Q: An exposed-looking tyrosine sits on a strand of the target, just ahead of a proline and the tail. What protein is this, and what binder goes with it?

A: It is the sulfur carrier protein ThiS from Bacillota, paired with a 74-residue minibinder. All structures and binding outcomes here are computed, not measured.

Q: Then these are the starting sequences.

Target: MIKVNGHDVEWVEGLTVAALLEKLSKDDRFTYAINSTTTVMINREVIPRNDYPVRLLQEGDVILLYPQLMGG

Binder: SEEARAINAVIRYGAEYVQGGEPDLDKLAERLAKRENPEEILEKALRFFERQFSEEEVEKFKEFIEELRKKLAQ

Structure prediction before any mutation:
């Protein structure tokens, strides 16, 4: 299991950040958190978007997803 | 807007805190102390966090907010 915004999410070997985001984009718990402005933090490290397709997740990883608030 | 940027900063620093990091609360408090409406900014950031995170993560964010409030009160 991994945690995403404090929710338990199933982990499988080979899971990338990109694949996680694709899976969660269809999950009602996370639709508000996933858009073009989303920041991904894994274990206190911000992950660059260019790394999403290749960055592997590990069992027990703690992930925060948060979008930016748009302008004032 | 500067308000939106301040709210985003609180969210970003708080997200680091929630993951067990040690964000620079003094630096953030200095930024907020220069604002006309620091409590409104904190409230808006908390409402945003409450909509998207589990109860456990929100409780940690509230701890971060209280520590930040102590800094602002100094």
């Amino acid at each position: 299991m991994i945690k995403v915004n404090g929710h338990d999410v199933e982990w499988v070997e080979g899971l990338t950040v990109a694949a996680l985001l694709e899976k969660l984009s269809k999950d009602d718990r996370f639709t508000y958190a996933i858009n073009s402005t989303t920041t991904v933090m894994i274990n206190r490290e911000v992950i660059p978007r260019n790394d999403y397709p290749v960055r592997l997740l590990q069992e027990g990883d703690v992930i925060l997803l948060y979008p930016q608030l748009m302008g004032g | 807007s500067e308000e939106a940027r301040a709210i985003n900063a609180v969210i970003r620093y708080g997200a680091e805190y929630v993951q067990g990091g040690e964000p620079d609360l003094d630096k953030l408090a200095e930024r907020l102390a220069k604002r006309e409406n620091p409590e409104e900014i904190l409230e808006k950031a908390l409402r945003f966090f409450e909509r998207q995170f589990s109860e456990e993560e929100v409780e940690k964010f509230k701890e971060f907010i209280e520590e930040l409030r102590k800094k602002l009160a100094q």

Changes are always in the binder, and the residues they touch are the target's. Q19, on helix 1, lies against M41, R44 and L64 and hydrogen-bonds to the backbone of M41, R44 and V62. Is Q19I stronger or weaker?

A: Weaker, by prediction, with no reliable pose. Isoleucine cannot make those side-chain hydrogen bonds, which the starting design may depend on.

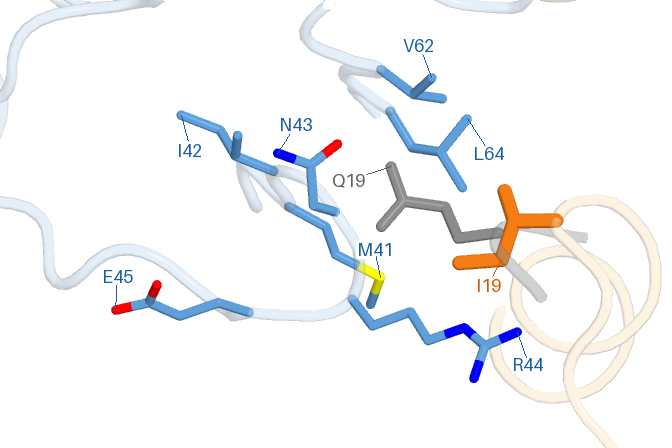
Q19I near target M41, R44, V62 and L64, with the old side chain gray, the new one orange and target residues blue. Dashes in these pictures mark polar contacts in a single prediction; some don't hold up in repeat predictions, and the text doesn't count them.

Q: Loop residue G21 grazes R44. Does G21A make the binder stick better?

A: No, predicted binding worsens, and the pose is uncertain. The loop may need glycine's flexibility.

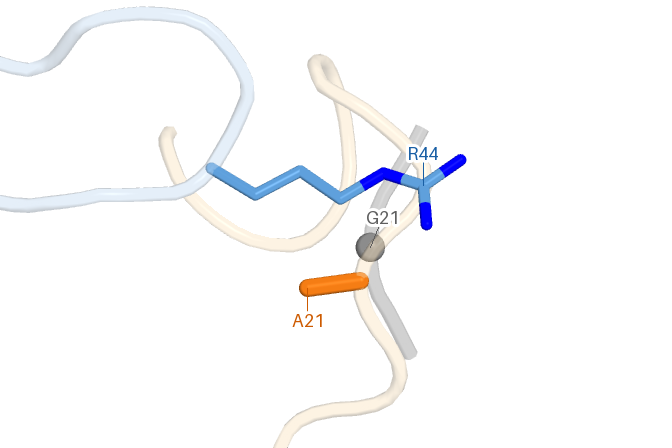
G21A beside target R44.

Q: F48, on helix 3, touches P67 and L69, while E57, on helix 4, touches N5 and G6. Does Q19F+F48R+E57Y, which also replaces that hydrogen-bonding glutamine, reduce binding?

A: Yes, it is expected to, and no dependable pose emerges. Lost hydrogen bonds or a charge beside nonpolar residues could be responsible.

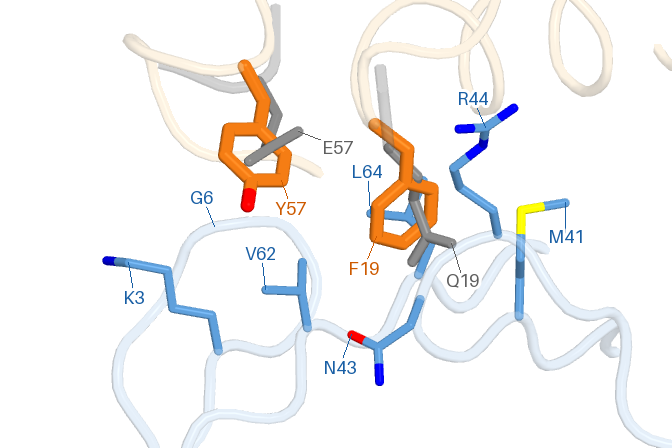
Q19F and E57Y near target G6, M41, R44 and L64.

Q: Q52, on helix 3, rests on Y32 and makes a backbone hydrogen bond to N5. Is Q52M a poorer binder?

A: No, it is predicted to be far better and becomes the working design. M52 keeps both contacts, reaches P67 and adds a backbone hydrogen bond to Y32. A flexible nonpolar chain probably suits those rings better than an amide.

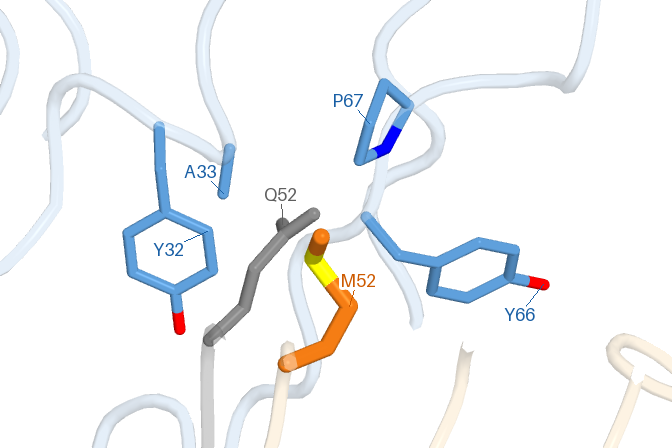
Q52M among target Y32, A33, Y66 and P67.

Q: N8, on helix 1, now hydrogen-bonds to Q68 and the backbone of L69. Does N8M raise, lower or preserve binding?

A: It sharply lowers modelled binding, leaving no credible pose. Methionine lacks the amide that seems to secure the target's tail.

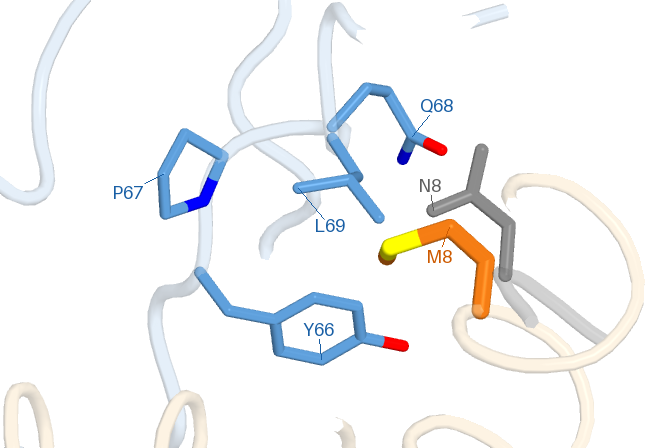
N8M near target Q68 and L69.

Q: I7, on helix 1, leans on L69. Would I7F improve, impair or maintain binding?

A: It likely maintains it, and is not kept. F7 also meets L69, apparently gaining little from its extra bulk.

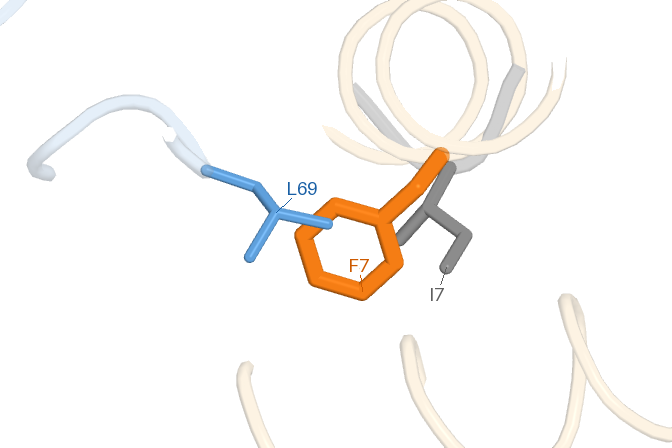
I7F beside target L69.

Q: S1 hydrogen-bonds to the G71 backbone, R12 on helix 1 brushes M41, V46 and Y66, and M52 contacts Y32 and P67. Is S1M+R12Y+M52F stronger or weaker?

A: Much weaker in the prediction, with no trustworthy pose. A rigid ring may fit poorly at 52, but the changes cannot be separated.

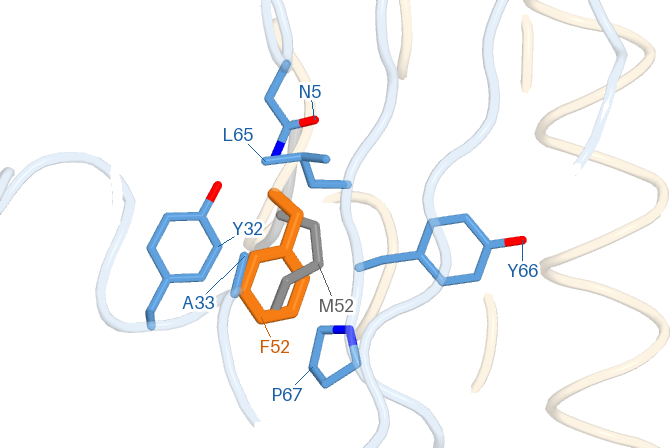
M52F near target Y32, Y66 and P67, laid onto the earlier design's pose.

Q: Given R12's light contacts, does R12K make the binder stick better?

A: No, computed binding falls. K12 still skims M41 and Y66, while binder E16 loses R44 and binder F48 loses Y66. Charge alone seems insufficient here.

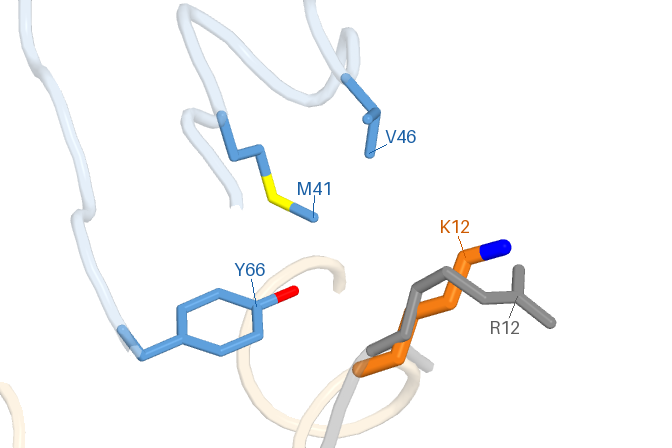
R12K near target M41, V46 and Y66.

Q: S1 touches G72 as well as bonding to G71. Does S1Y reduce binding?

A: Yes, by prediction. Y1 lies against both glycines but loses the hydrogen bond, probably a poor trade.

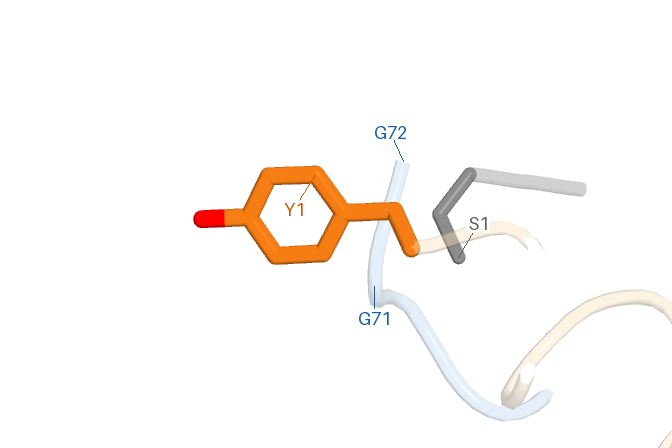
S1Y beside target G71 and G72.

Q: I7 touches L69, F48 spans Y66, P67 and L69, and M52 meets Y32 and P67. Is I7M+F48V+M52I a poorer binder?

A: No, it is modelled as equivalent, so the working design stays. M7 and V48 touch only L69, while I52 meets Y32, A33 and Y66. This patch seems to accept several nonpolar shapes.

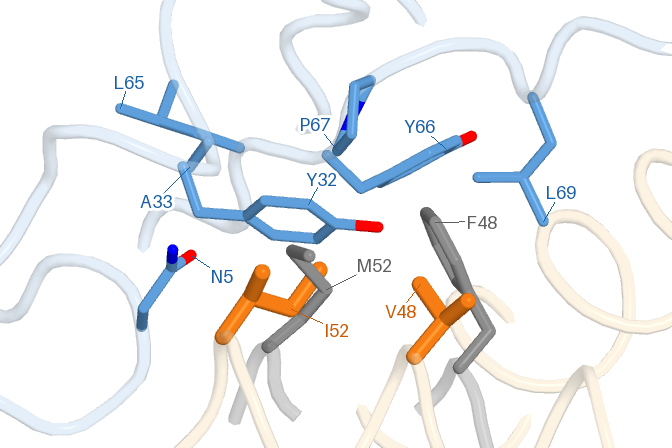
M52I and F48V near target Y32, A33, Y66 and L69.

Q: A15, on helix 1, sits against M41, R12 skims it, and M52 lies on Y32. Does R12H+A15H+M52N raise, lower or preserve binding?

A: It greatly lowers predicted binding, and the pose is unresolved. Crowding at 15 or polarity at 52 could contribute.

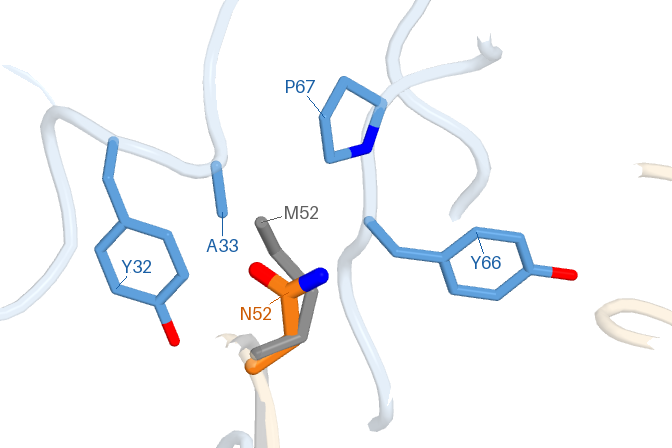
M52N near target Y32 and P67, laid onto the earlier design's pose.

Q: Along helix 1, I7 meets L69, I11 meets Y66 and A15 meets M41. What is the estimate for I7K+I11V+A15R?

A: It likely impairs binding severely, with no reliable pose. Two long, charged side chains would face a largely nonpolar surface, though no single change is isolated.

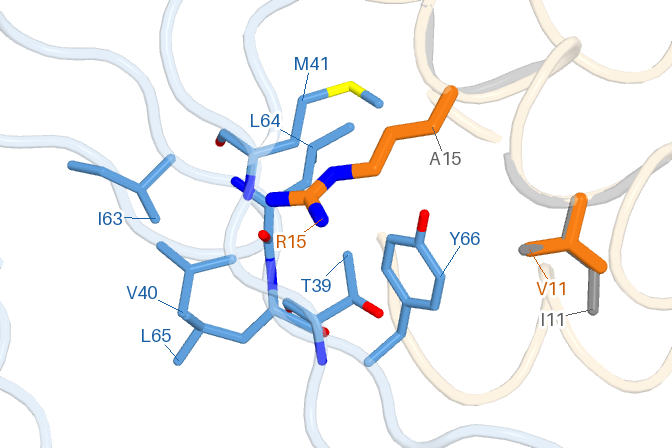
A15R and I11V near target M41, L64 and Y66, laid onto the earlier design's pose.

Q: A4, on helix 1, touches G71, while G21 grazes R44 and R51, on helix 3, grazes Y32. Is A4H+G21L+R51T stronger or weaker?

A: Far weaker, as computed. H4 hydrogen-bonds to the G71 backbone and L21 meets R44, while T51 makes no lasting contact. These contacts do not explain the drop, though losing G21 may again matter.

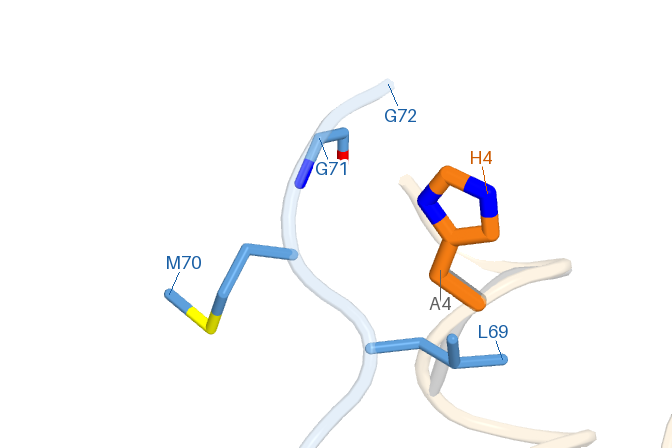
A4H near target M70 and G71, with the old binder laid onto the new pose.

Q: M52 lies against Y32 and P67. Does M52Y make the binder stick better?

A: No, predicted binding is worse. Y52 keeps both and adds A33, but loses the backbone hydrogen bond to Y32. The stiff ring may fit less comfortably.

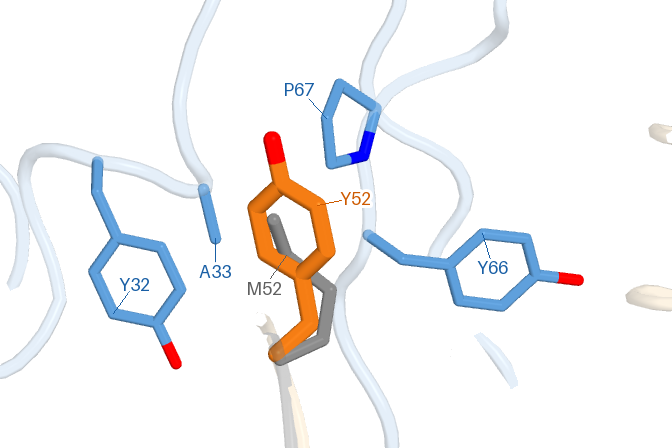
M52Y among target Y32, A33, Y66 and P67.

Q: E16, on helix 1, touches R44, Q19 now bonds to the backbone of N43, R44 and V62, and R51 brushes Y32. Does E16G+Q19E+R51S reduce binding?

A: Yes, heavily in the prediction, with no convincing pose. Glutamate cannot donate hydrogen bonds as glutamine does, and glycine may loosen the helix.

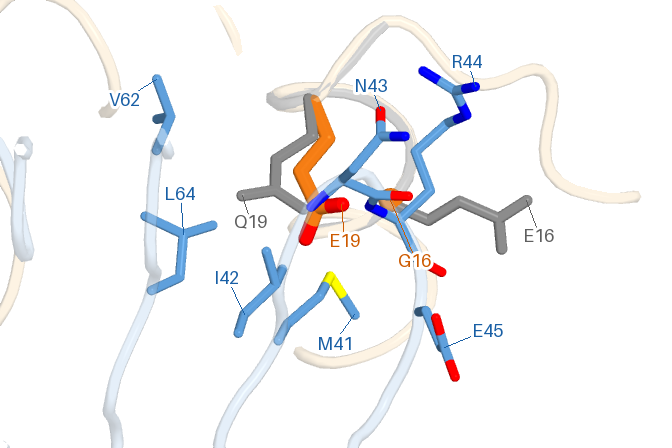
Q19E and E16G near target N43, R44 and V62, laid onto the earlier design's pose.

Q: A15 rests on M41. Is A15E a poorer binder?

A: Yes, it is predicted to be much poorer, and its pose is uncertain. Like the variants with histidine or arginine here, it suggests little room for bulk or charge.

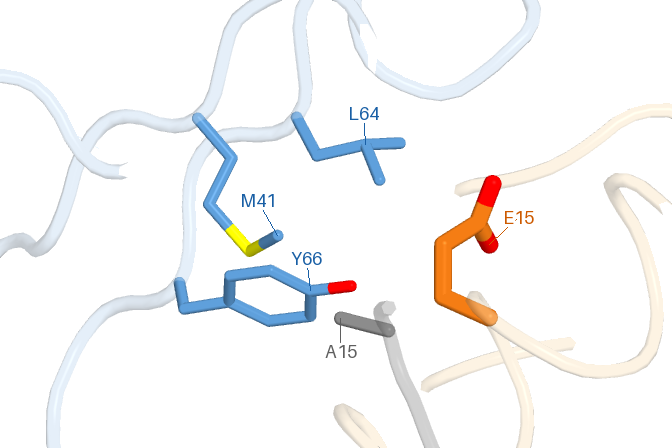
A15E near target M41, L64 and Y66.

Q: A4 touches G71, Q19 holds its backbone partners around R44, and E57 only skims N5, G6 and L64. Does A4L+Q19I+E57Y raise, lower or preserve binding?

A: It raises predicted binding and becomes the working design. L4 meets M70, I19 lies on R44 and L64, and Y57 settles against N5, G6 and L64. Added packing may offset the lost hydrogen bonds. Q19I fared worse alone in the starting design, so context seems to matter, and no one change earns the credit.

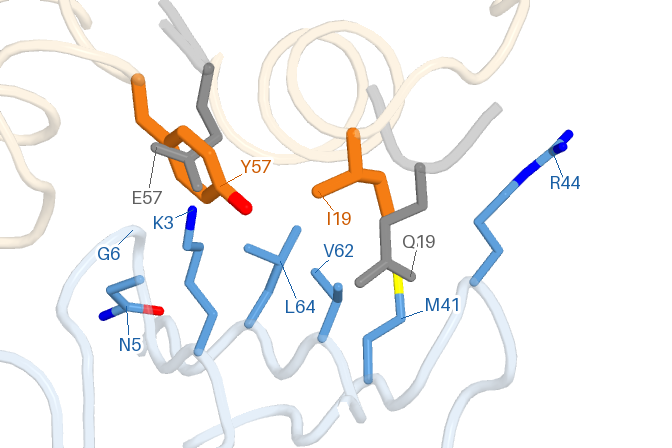
Q19I and E57Y near target N5, G6, R44 and L64.

Q: F48 now touches Y32 and L69. Would F48H improve, impair or maintain binding?

A: It likely improves it, and is kept. H48 stays on L69 and hydrogen-bonds to Y32, so a polar ring plausibly serves both neighbours.

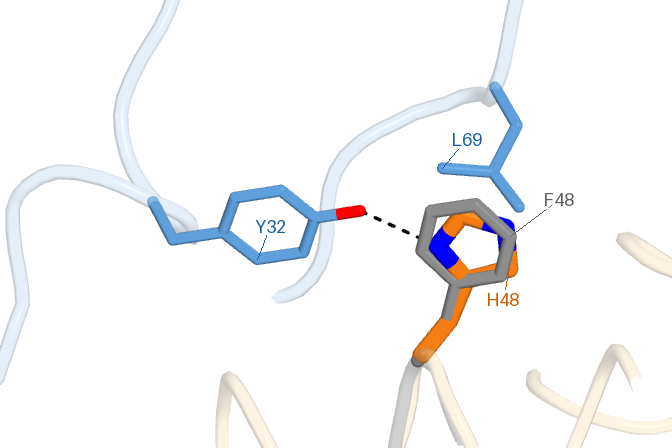
F48H beside target Y32 and L69.

Q: Which design is best overall?

A: The one carrying A4L+Q19I+F48H+Q52M+E57Y, with a confidently modelled interface and far stronger predicted binding than the start.

Final binder: SEELRAINAVIRYGAEYVIGGEPDLDKLAERLAKRENPEEILEKALRHFERMFSEEYVEKFKEFIEELRKKLAQ

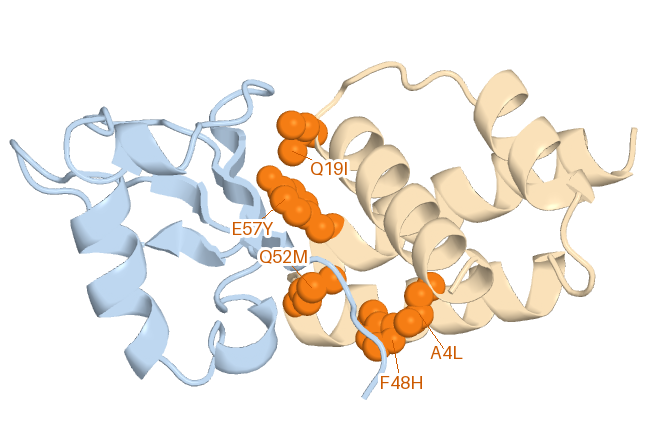
The final complex, with the target pale blue, the binder pale orange and side chains that differ from the start as orange spheres.

Q: What does this target want from a binder?

A: The predictions favor nonpolar cover for the target's Y32, L64, Y66, P67 and L69, with a few well-placed hydrogen bonds. On the binder, that means flexible methionine at 52, histidine at 48 to bond with Y32, and asparagine at 8 to hold the L69 backbone. Small A15 joins I11 and R12 against Y66, the strand tyrosine, while F53 packs nearby and S54 pairs with the N5 backbone. L4, I19 and Y57 are favored as a set.

The predictions weigh against bulk or charge at 15, tyrosine at 1 or 52, methionine at 8, lysine at 12 and replacing G21. They also discourage giving up Q19's hydrogen bonds without compensation elsewhere.